Client: The target is an HTH arsR-type domain-containing protein from Micrococcales, possibly just one domain of it, and the binder is an antibody Fv.

Target sequence: MVFGANPLRGAIIRLLALNPEGMTSGAIQRELNTTYQTVFRHLQEMESTGIVTSDAGEKRQGQRVIYVLDSSALRAALHGYEAYLLGG

Starting antibody: VH: QVQLTESGPGLVAPSQSLSITCTVSGFSLSNYAVHWVRQPPGKGLEWLVVIYLQDNAYYNSALKSRLSISKDNSKSQVFLKMNSLQTDDTAMYYCARQGPRAYWGQGTTLTVSS VL: DIELTQSPATLSVTPGDSVSLSCRASQSIDNDLHWYQQKSHESPRLLIKYANILESGIPSRFSGSGSGTDFTLSINSVETEDFGMYFCQQKYQFPLTFGGGTKLEIK

Co-folded model of the target and the binder:
Amino acid sequence: MVFGANPLRGAIIRLLALNPEGMTSGAIQRELNTTYQTVFRHLQEMESTGIVTSDAGEKRQGQRVIYVLDSSALRAALHGYEAYLLGG
Amino acid sequence: QVQLTESGPGLVAPSQSLSITCTVSGFSLSNYAVHWVRQPPGKGLEWLVVIYLQDNAYYNSALKSRLSISKDNSKSQVFLKMNSLQTDDTAMYYCARQGPRAYWGQGTTLTVSS
Amino acid sequence: DIELTQSPATLSVTPGDSVSLSCRASQSIDNDLHWYQQKSHESPRLLIKYANILESGIPSRFSGSGSGTDFTLSINSVETEDFGMYFCQQKYQFPLTFGGGTKLEIK
């Protein structure tokens, strides 16, 4: 990206946007041909800020966690970043 | 089992402030965002605010000057404070969990009357 | 703010009829439109998410369609338990907003 954004995080966001019903981390990992730990780190960071939500708190060990994009939170974050970049 | 329960003062005079509490069980506030939504009698739904895992919040701009939200993860409680109450703030107040599945509390009634 | 306009305000039907409820957005919201049912004295219940995805546990007689600005909730063969209020909600951007509702009532 032109301003140095993390390309993998952007790709994860794009995949979740294209799959509004959600994706497992395994499906994201396979689509992007990357490691579980890398995908998990990005998902965890995005979940902490609200850009992504999941059902992880409802899953037992071995059950697949579904991650879903929060479009409103994403748009709010992008708007805030744009304002910051422009001196706001 | 996921459950949200609202509690508040019921009846409040105009110009006063209120605090409504959402007590949650069956999930952790460290894992899920919570919304507040209100519904005046016989009318539609109005979204008020959401608080996310790290206490970042987004408010309905029409009400932002009068609203604040906070939470205590250890007590499993979310707090909505509203100042400068008016009679048109009379409504049922709901809390709802964000996530792939939707859960709502049963609501608590606030009446603002002289 | 994104305004959602629901029509009709009231729809009177006999059980077994099929119905369609409309929700129109004041600007494009892609597919970020969600449908709720609210029965008398109850909290809202999510039916459809992202315009056309059925929430778990919701009967298959409910379906949703549309994108952009025009959205439809369809109920195939209305049952007596379906009477109540129906609201659409957009989650495209803050503030999140709801439509004014459609009341589905027995004829």

Where does the antibody sit?

Consultant: The heavy chain covers the target from E47 to E58, along with V68 and D70. The light chain meets target P20, E21 and the helix from S71 to A76. Numbering is sequential along each chain. All structures and outcomes here come from a structural model, so they are likely but unverified predictions.

Client: With that design as the parent sequence, what do heavy-chain P100→R and light-chain L96→I do together?

Consultant: Predicted binding is about the same, so neither is kept. In CDR-H3, the proline rests on target S54, D55 and V68. Arginine gives up S54 but reaches I66 and forms a salt bridge and backbone hydrogen bond with target E21. Light-chain K49 also pairs with E21, while heavy-chain Y32 loses its hydrogen bond to target E58. Light-chain position 96 only grazes target S72 either way. Gains and losses may cancel.

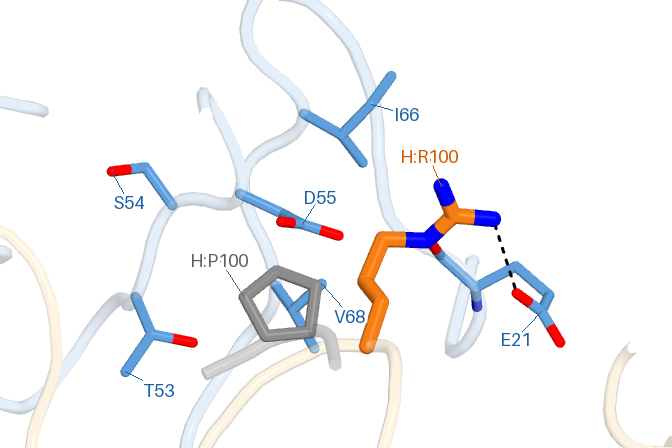
Heavy-chain P100→R near target E21, D55 and V68, with the old side chain gray, the new one orange and target residues blue. Dashes in these pictures mark polar contacts in a single prediction; the text follows the consensus of the predictions, so the two can differ.

Client: What about light-chain Y50→F, in CDR-L2?

Consultant: The mutant is an equivalent predicted binder and is set aside. Both rings lie against target P20, and phenylalanine also touches V68. The hydroxyl appears dispensable.

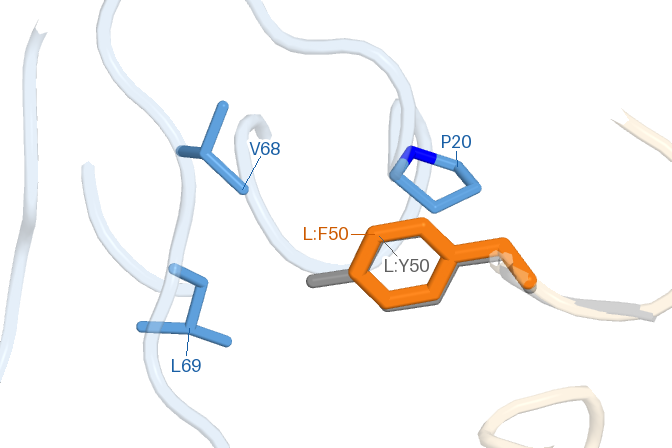
Light-chain Y50→F beside target P20 and V68.

Client: And light-chain D32→E, in CDR-L1?

Consultant: It is predicted to bind about as tightly, and aspartate stays. Either acid hydrogen-bonds to target S71, so the extra length seems to add nothing.

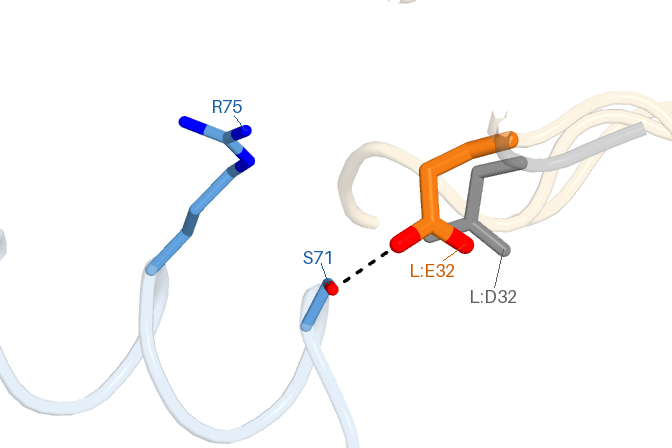
Light-chain D32→E with target S71 and R75.

Client: Suppose heavy-chain Y52→N and L53→R go into CDR-H2 together.

Consultant: That mutant is a far poorer predicted binder and is dropped. In the parent sequence, the tyrosine lies against target G50 and D70 and hydrogen-bonds to D70, while the leucine covers target E47 and S48. The mutant cannot be placed reliably on the target, so its contacts are unknown. Losing the ring or introducing a long, charged side chain could each be responsible.

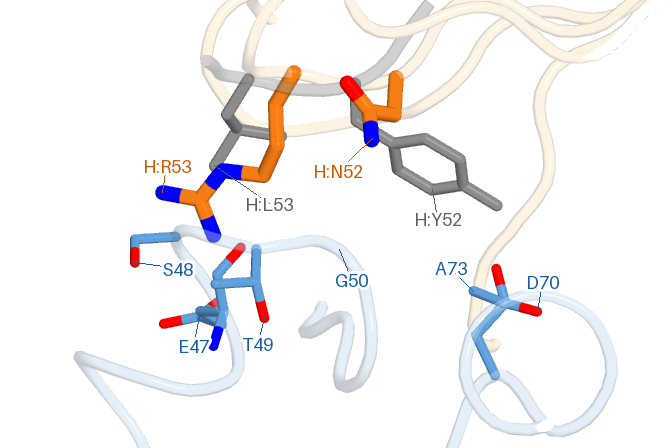
Heavy-chain Y52→N and L53→R with target E47, S48, G50 and D70.

Client: How does heavy-chain Q98→S fare with light-chain Y50→Q?

Consultant: The pair is predicted to bind more tightly, and this becomes the parent sequence. Heavy-chain Q98, in CDR-H3, touches target T53 and hydrogen-bonds to D70, whereas serine only brushes T53. Light-chain Q50 keeps the contact with target P20, joined by light-chain I53. Hydrogen bonds from heavy-chain Y32 to target E58 and from light-chain K91 to target S72 disappear. These contacts do not explain the gain, and neither substitution can be credited alone.

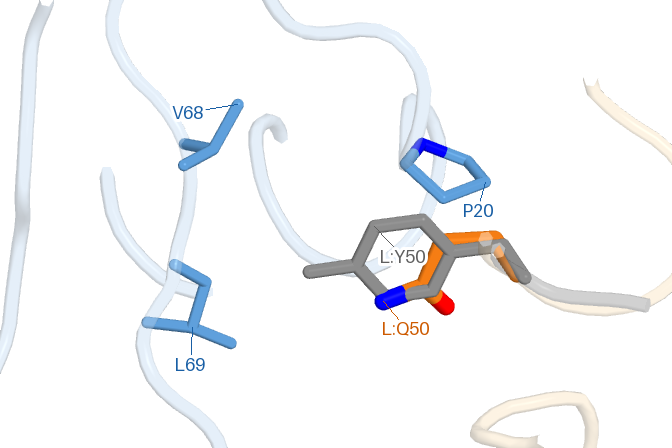
Light-chain Y50→Q beside target P20 and V68.

Client: What happens with heavy-chain R101→Y, in CDR-H3?

Consultant: It is predicted to bind more weakly, so arginine stays. In this parent sequence the arginine only skims target E58. Tyrosine settles against target D55, while heavy-chain P100 loses D55 and light-chain F94 loses target A73. The ring may displace the proline, and a positive charge probably suits this acidic patch better.

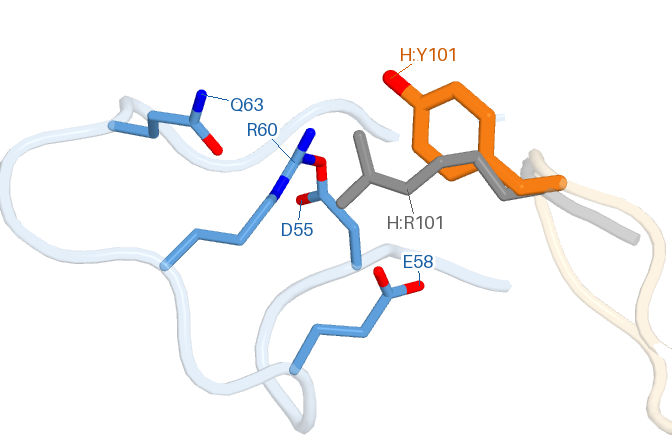
Heavy-chain R101→Y near target D55 and E58.

Client: And heavy-chain Y32→F, in CDR-H1?

Consultant: Predicted binding is essentially unchanged, and tyrosine is retained. Its hydrogen bonds to the target backbone at S54 and A56 through E58 give way to phenylalanine packing against D55, G57 and E58. Heavy-chain L53 also picks up target E47. The new packing may offset the lost bonds.

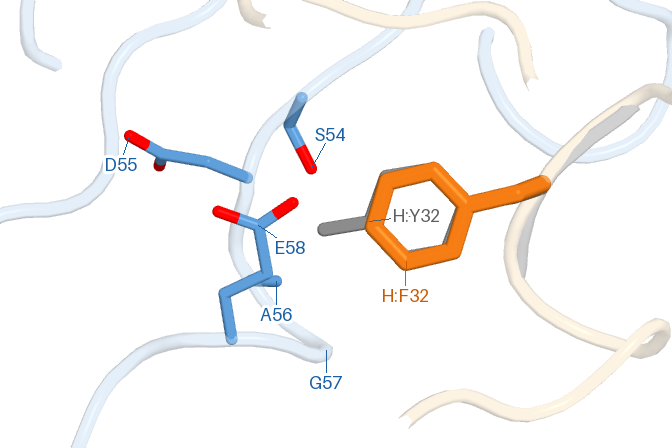
Heavy-chain Y32→F along target S54 to E58.

Client: What does heavy-chain L53→Q do?

Consultant: It makes a better predicted binder and joins the parent sequence. Leucine here simply touches target S48. Glutamine keeps that contact and hydrogen-bonds to the backbone of target E47, which plausibly explains the gain, since an amide can satisfy a backbone group that leucine cannot. Elsewhere, heavy-chain Q54 gains target T49 and heavy-chain P100 gains target T53, while heavy-chain Y32 loses target G57 and light-chain F94 loses target A73.

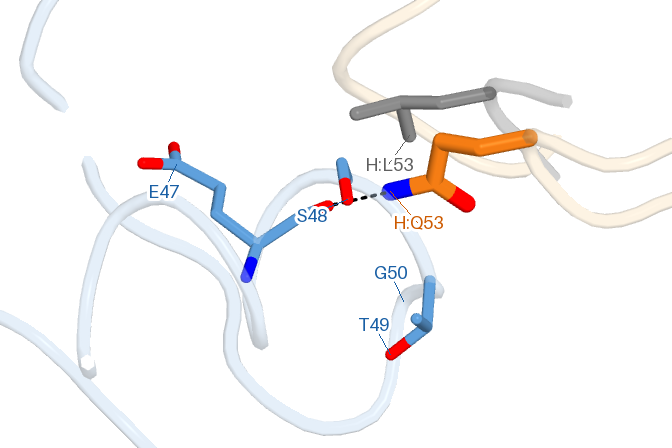
Heavy-chain L53→Q beside target E47, S48 and T49.

Client: How about heavy-chain P100→W?

Consultant: This mutant is predicted to bind far more weakly, so proline stays. Proline fits against target T53, S54, D55 and V68, whereas tryptophan touches only E21 and V68. Heavy-chain Y103 also loses target E58, and light-chain D30 loses its salt bridge to target R75, though CDR-H2 gains contacts at target S48 and T49. The bulky, rigid ring probably shifts the whole interface, which the flexible arginine may avoid.

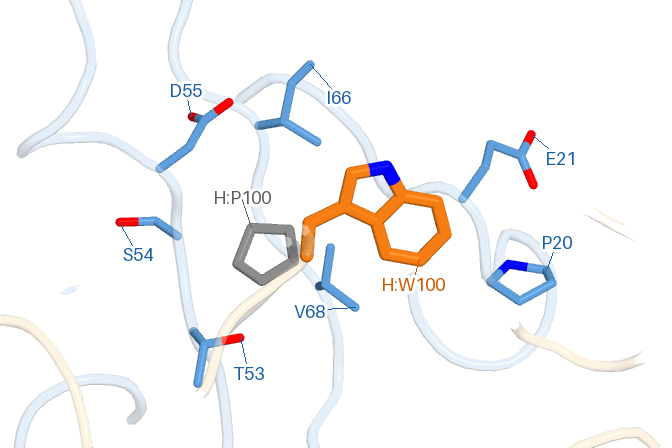
Heavy-chain P100→W among target E21, T53, D55 and V68.

Client: What about light-chain F94→L, in CDR-L3?

Consultant: The result is a better predicted binder, and it becomes the parent sequence. Phenylalanine touches target S72 and A76, and leucine only S72. Heavy-chain Y52 also loses its contacts with target G50 and D70, including the hydrogen bond. A smaller side chain may sit more easily against the helix, but the contacts alone do not account for the gain.

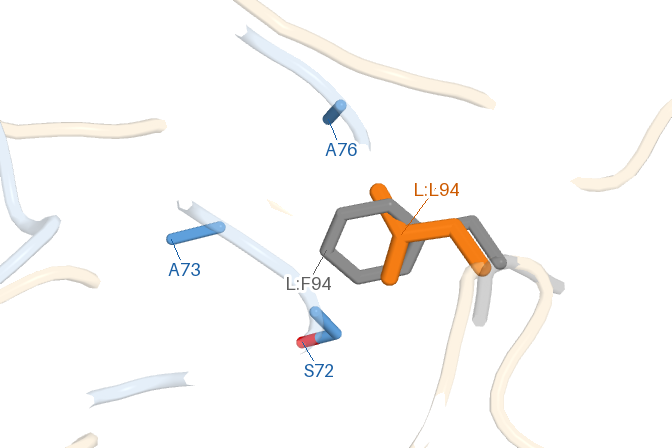
Light-chain F94→L with target S72, A73 and A76.

Client: And heavy-chain Y103→F combined with light-chain Y92→K?

Consultant: Predicted binding stays level, and neither is carried forward. In CDR-H3, phenylalanine still lies against target E58 but lacks tyrosine's hydrogen bond. In CDR-L3, lysine keeps touching target R75 but trades the hydrogen bonds there for a backbone bond to target S72, and brings like charges close together. The new bond may partly compensate.

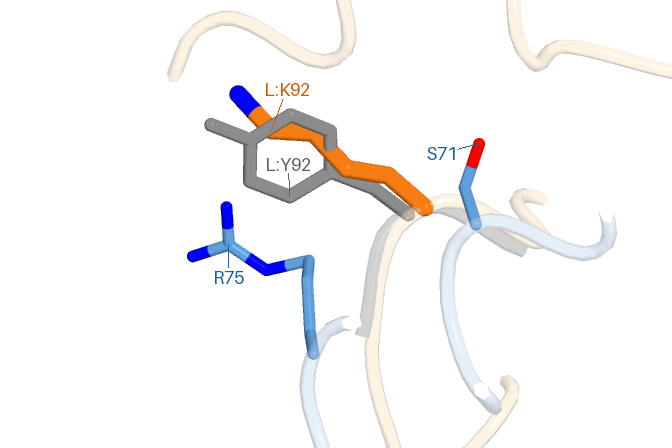
Light-chain Y92→K near target S71 and R75.

Client: What comes of heavy-chain G99→S, in CDR-H3?

Consultant: It is a comparable predicted binder, so glycine remains. Glycine hardly reaches target T53, while serine touches it and forms a hydrogen bond, and light-chain I53 gains target P20. However, heavy-chain P100 loses T53 and heavy-chain Y32 loses its packing against target S54, so contact seems merely redistributed.

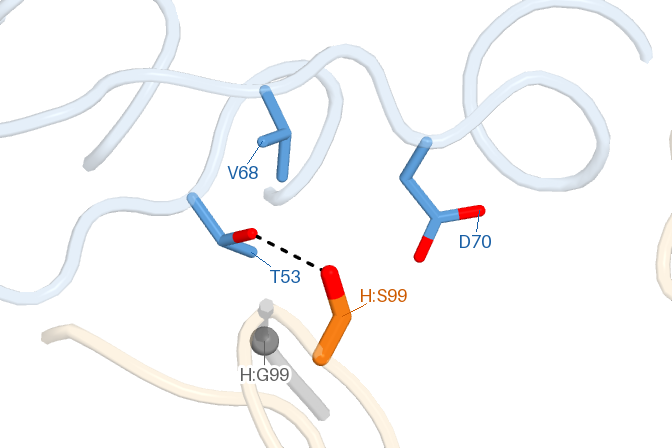
Heavy-chain G99→S with target T53, V68 and D70.

Client: And light-chain Q93→T?

Consultant: There is no real change in predicted binding, and the parent sequence stands. Either residue at this CDR-L3 position only grazes target S72 and R75. The salt bridge that heavy-chain R101 makes with target E58 in this parent sequence is lost, at no evident cost.

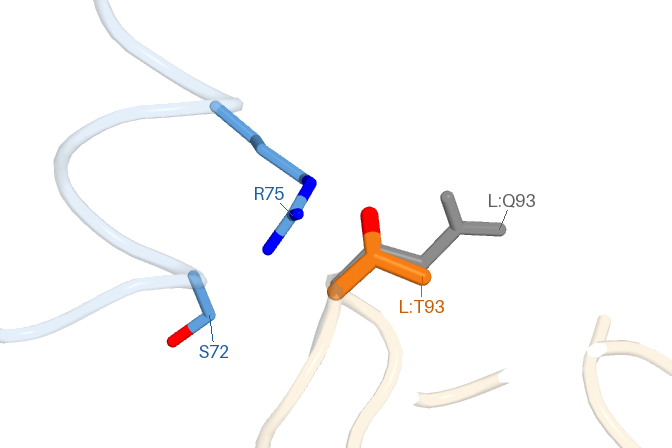
Light-chain Q93→T near target S72 and R75.

Client: How does heavy-chain Y103→W compare?

Consultant: It is predicted to bind about equally well and is not adopted. Like tyrosine, tryptophan rests against target E58 and hydrogen-bonds to it. There appears to be room for the larger ring, but no benefit.

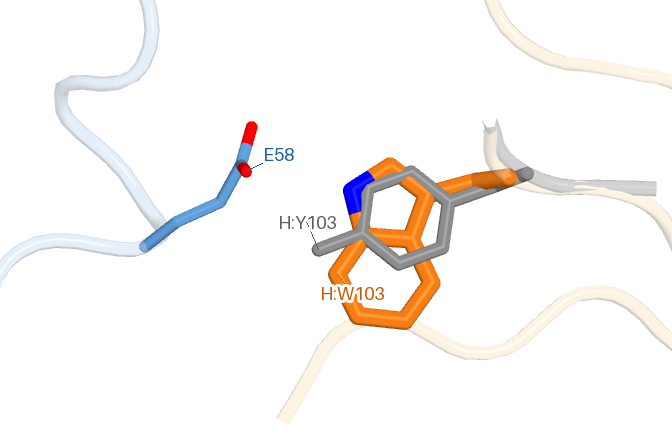
Heavy-chain Y103→W beside target E58.

Client: What about heavy-chain Q53→H?

Consultant: Histidine gives a far poorer predicted binder, so glutamine stays. Both hydrogen-bond to the backbone of target E47 and touch S48, and the only contact lost is between heavy-chain Q54 and target T49. That hardly explains so large a drop. Perhaps the rigid ring makes the same bond with a less comfortable fit.

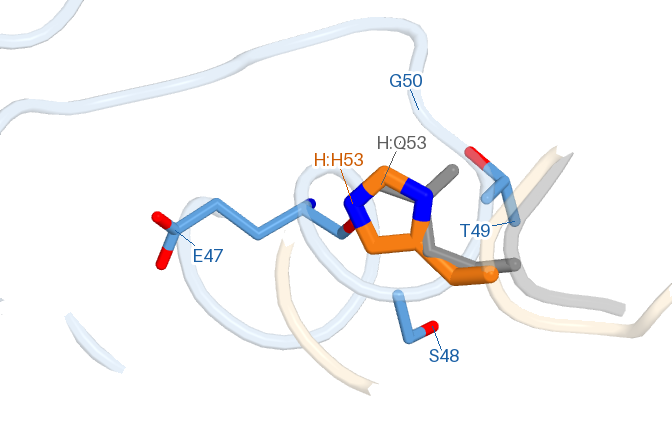
Heavy-chain Q53→H beside target E47, S48 and T49.

Client: And light-chain L94→M?

Consultant: The mutant is predicted to bind more weakly, and leucine is kept. Methionine retains target S72 and extends to A76, as phenylalanine does. Both fare worse than leucine, which suggests that a shorter, branched side chain suits this spot on the helix.

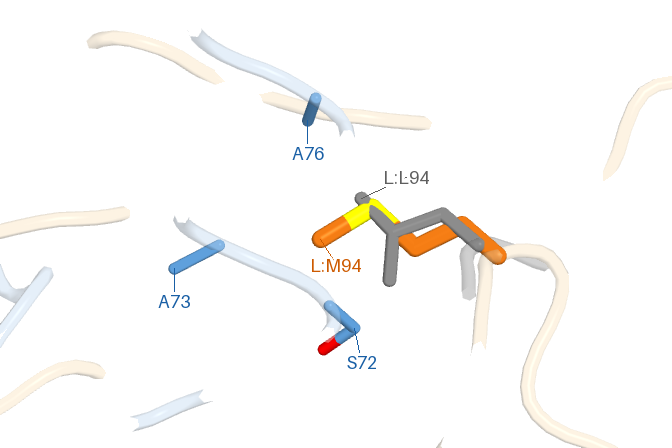
Light-chain L94→M with target S72, A73 and A76.

Client: What do heavy-chain P100→L and Y103→G do together?

Consultant: They yield a poorer predicted binder and are discarded. Leucine keeps target V68 but loses proline's contacts with T53, S54 and D55. Glycine has no side chain to replace tyrosine's hold on target E58, and heavy-chain Y32 stops packing against target S54. Either substitution, or both, could be responsible.

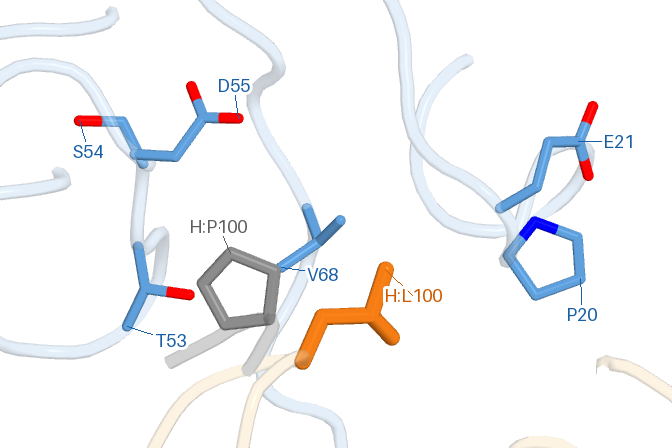
Heavy-chain P100→L among target T53, S54, D55 and V68.

Client: How about light-chain D32→S?

Consultant: Predicted binding is much the same, so aspartate stays. The shorter serine loses the hydrogen bond to target S71 and scarcely reaches it, while light-chain I53 gains target P20. Given that glutamate is also tolerated, this position seems permissive.

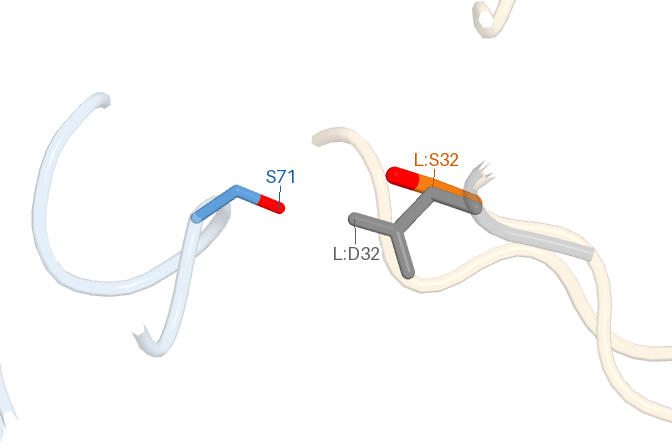
Light-chain D32→S beside target S71.

Client: Which design is best overall?

Consultant: The one carrying heavy-chain L53→Q and Q98→S with light-chain Y50→Q and F94→L. It is predicted to bind far more tightly than the starting antibody, and its interface is modelled with confidence.

Final antibody: VH: QVQLTESGPGLVAPSQSLSITCTVSGFSLSNYAVHWVRQPPGKGLEWLVVIYQQDNAYYNSALKSRLSISKDNSKSQVFLKMNSLQTDDTAMYYCARSGPRAYWGQGTTLTVSS VL: DIELTQSPATLSVTPGDSVSLSCRASQSIDNDLHWYQQKSHESPRLLIKQANILESGIPSRFSGSGSGTDFTLSINSVETEDFGMYFCQQKYQLPLTFGGGTKLEIK

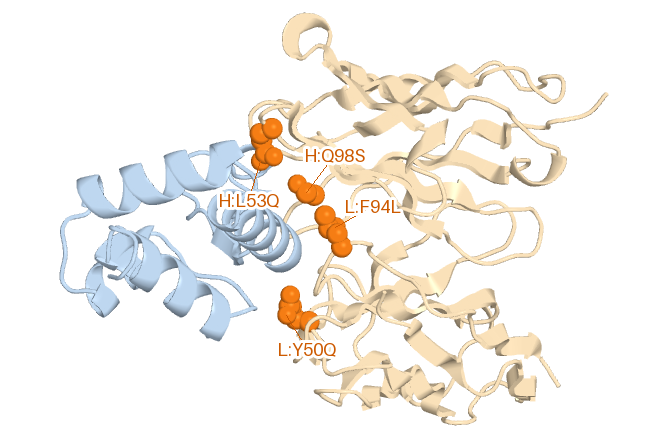
The whole final complex, with the target pale blue, the binder pale orange and the side chains that differ from the start as orange spheres.

Client: So what does this target want from a binder?

Consultant: The predictions favor a compact proline at heavy-chain 100, against target T53 to D55 and V68. They favor a flexible amide at heavy-chain 53 for the backbone of target E47, and a modest, branched hydrophobic residue at light-chain 94 against target S72. Serine at heavy-chain 98 and glutamine at light-chain 50 are supported only as a pair.

Around target E58, the favored design places positive charges at heavy-chain 97 and 101 and an aromatic ring at heavy-chain 103. Heavy-chain Y32, Y52 and Y58 meet target S54, A73 and A76 respectively, and light-chain Y92 meets target R75, though none of those rings is shown to be essential. Light-chain 32 and 93 and heavy-chain 32 and 99 tolerate the substitutions tried.

The predictions argue against tryptophan at heavy-chain 100, histidine at heavy-chain 53, tyrosine at heavy-chain 101, and methionine or phenylalanine at light-chain 94. They also disfavor the heavy-chain pairs Y52→N with L53→R and P100→L with Y103→G. On this surface, they seem to reward a side chain that fits more than one that merely adds contacts.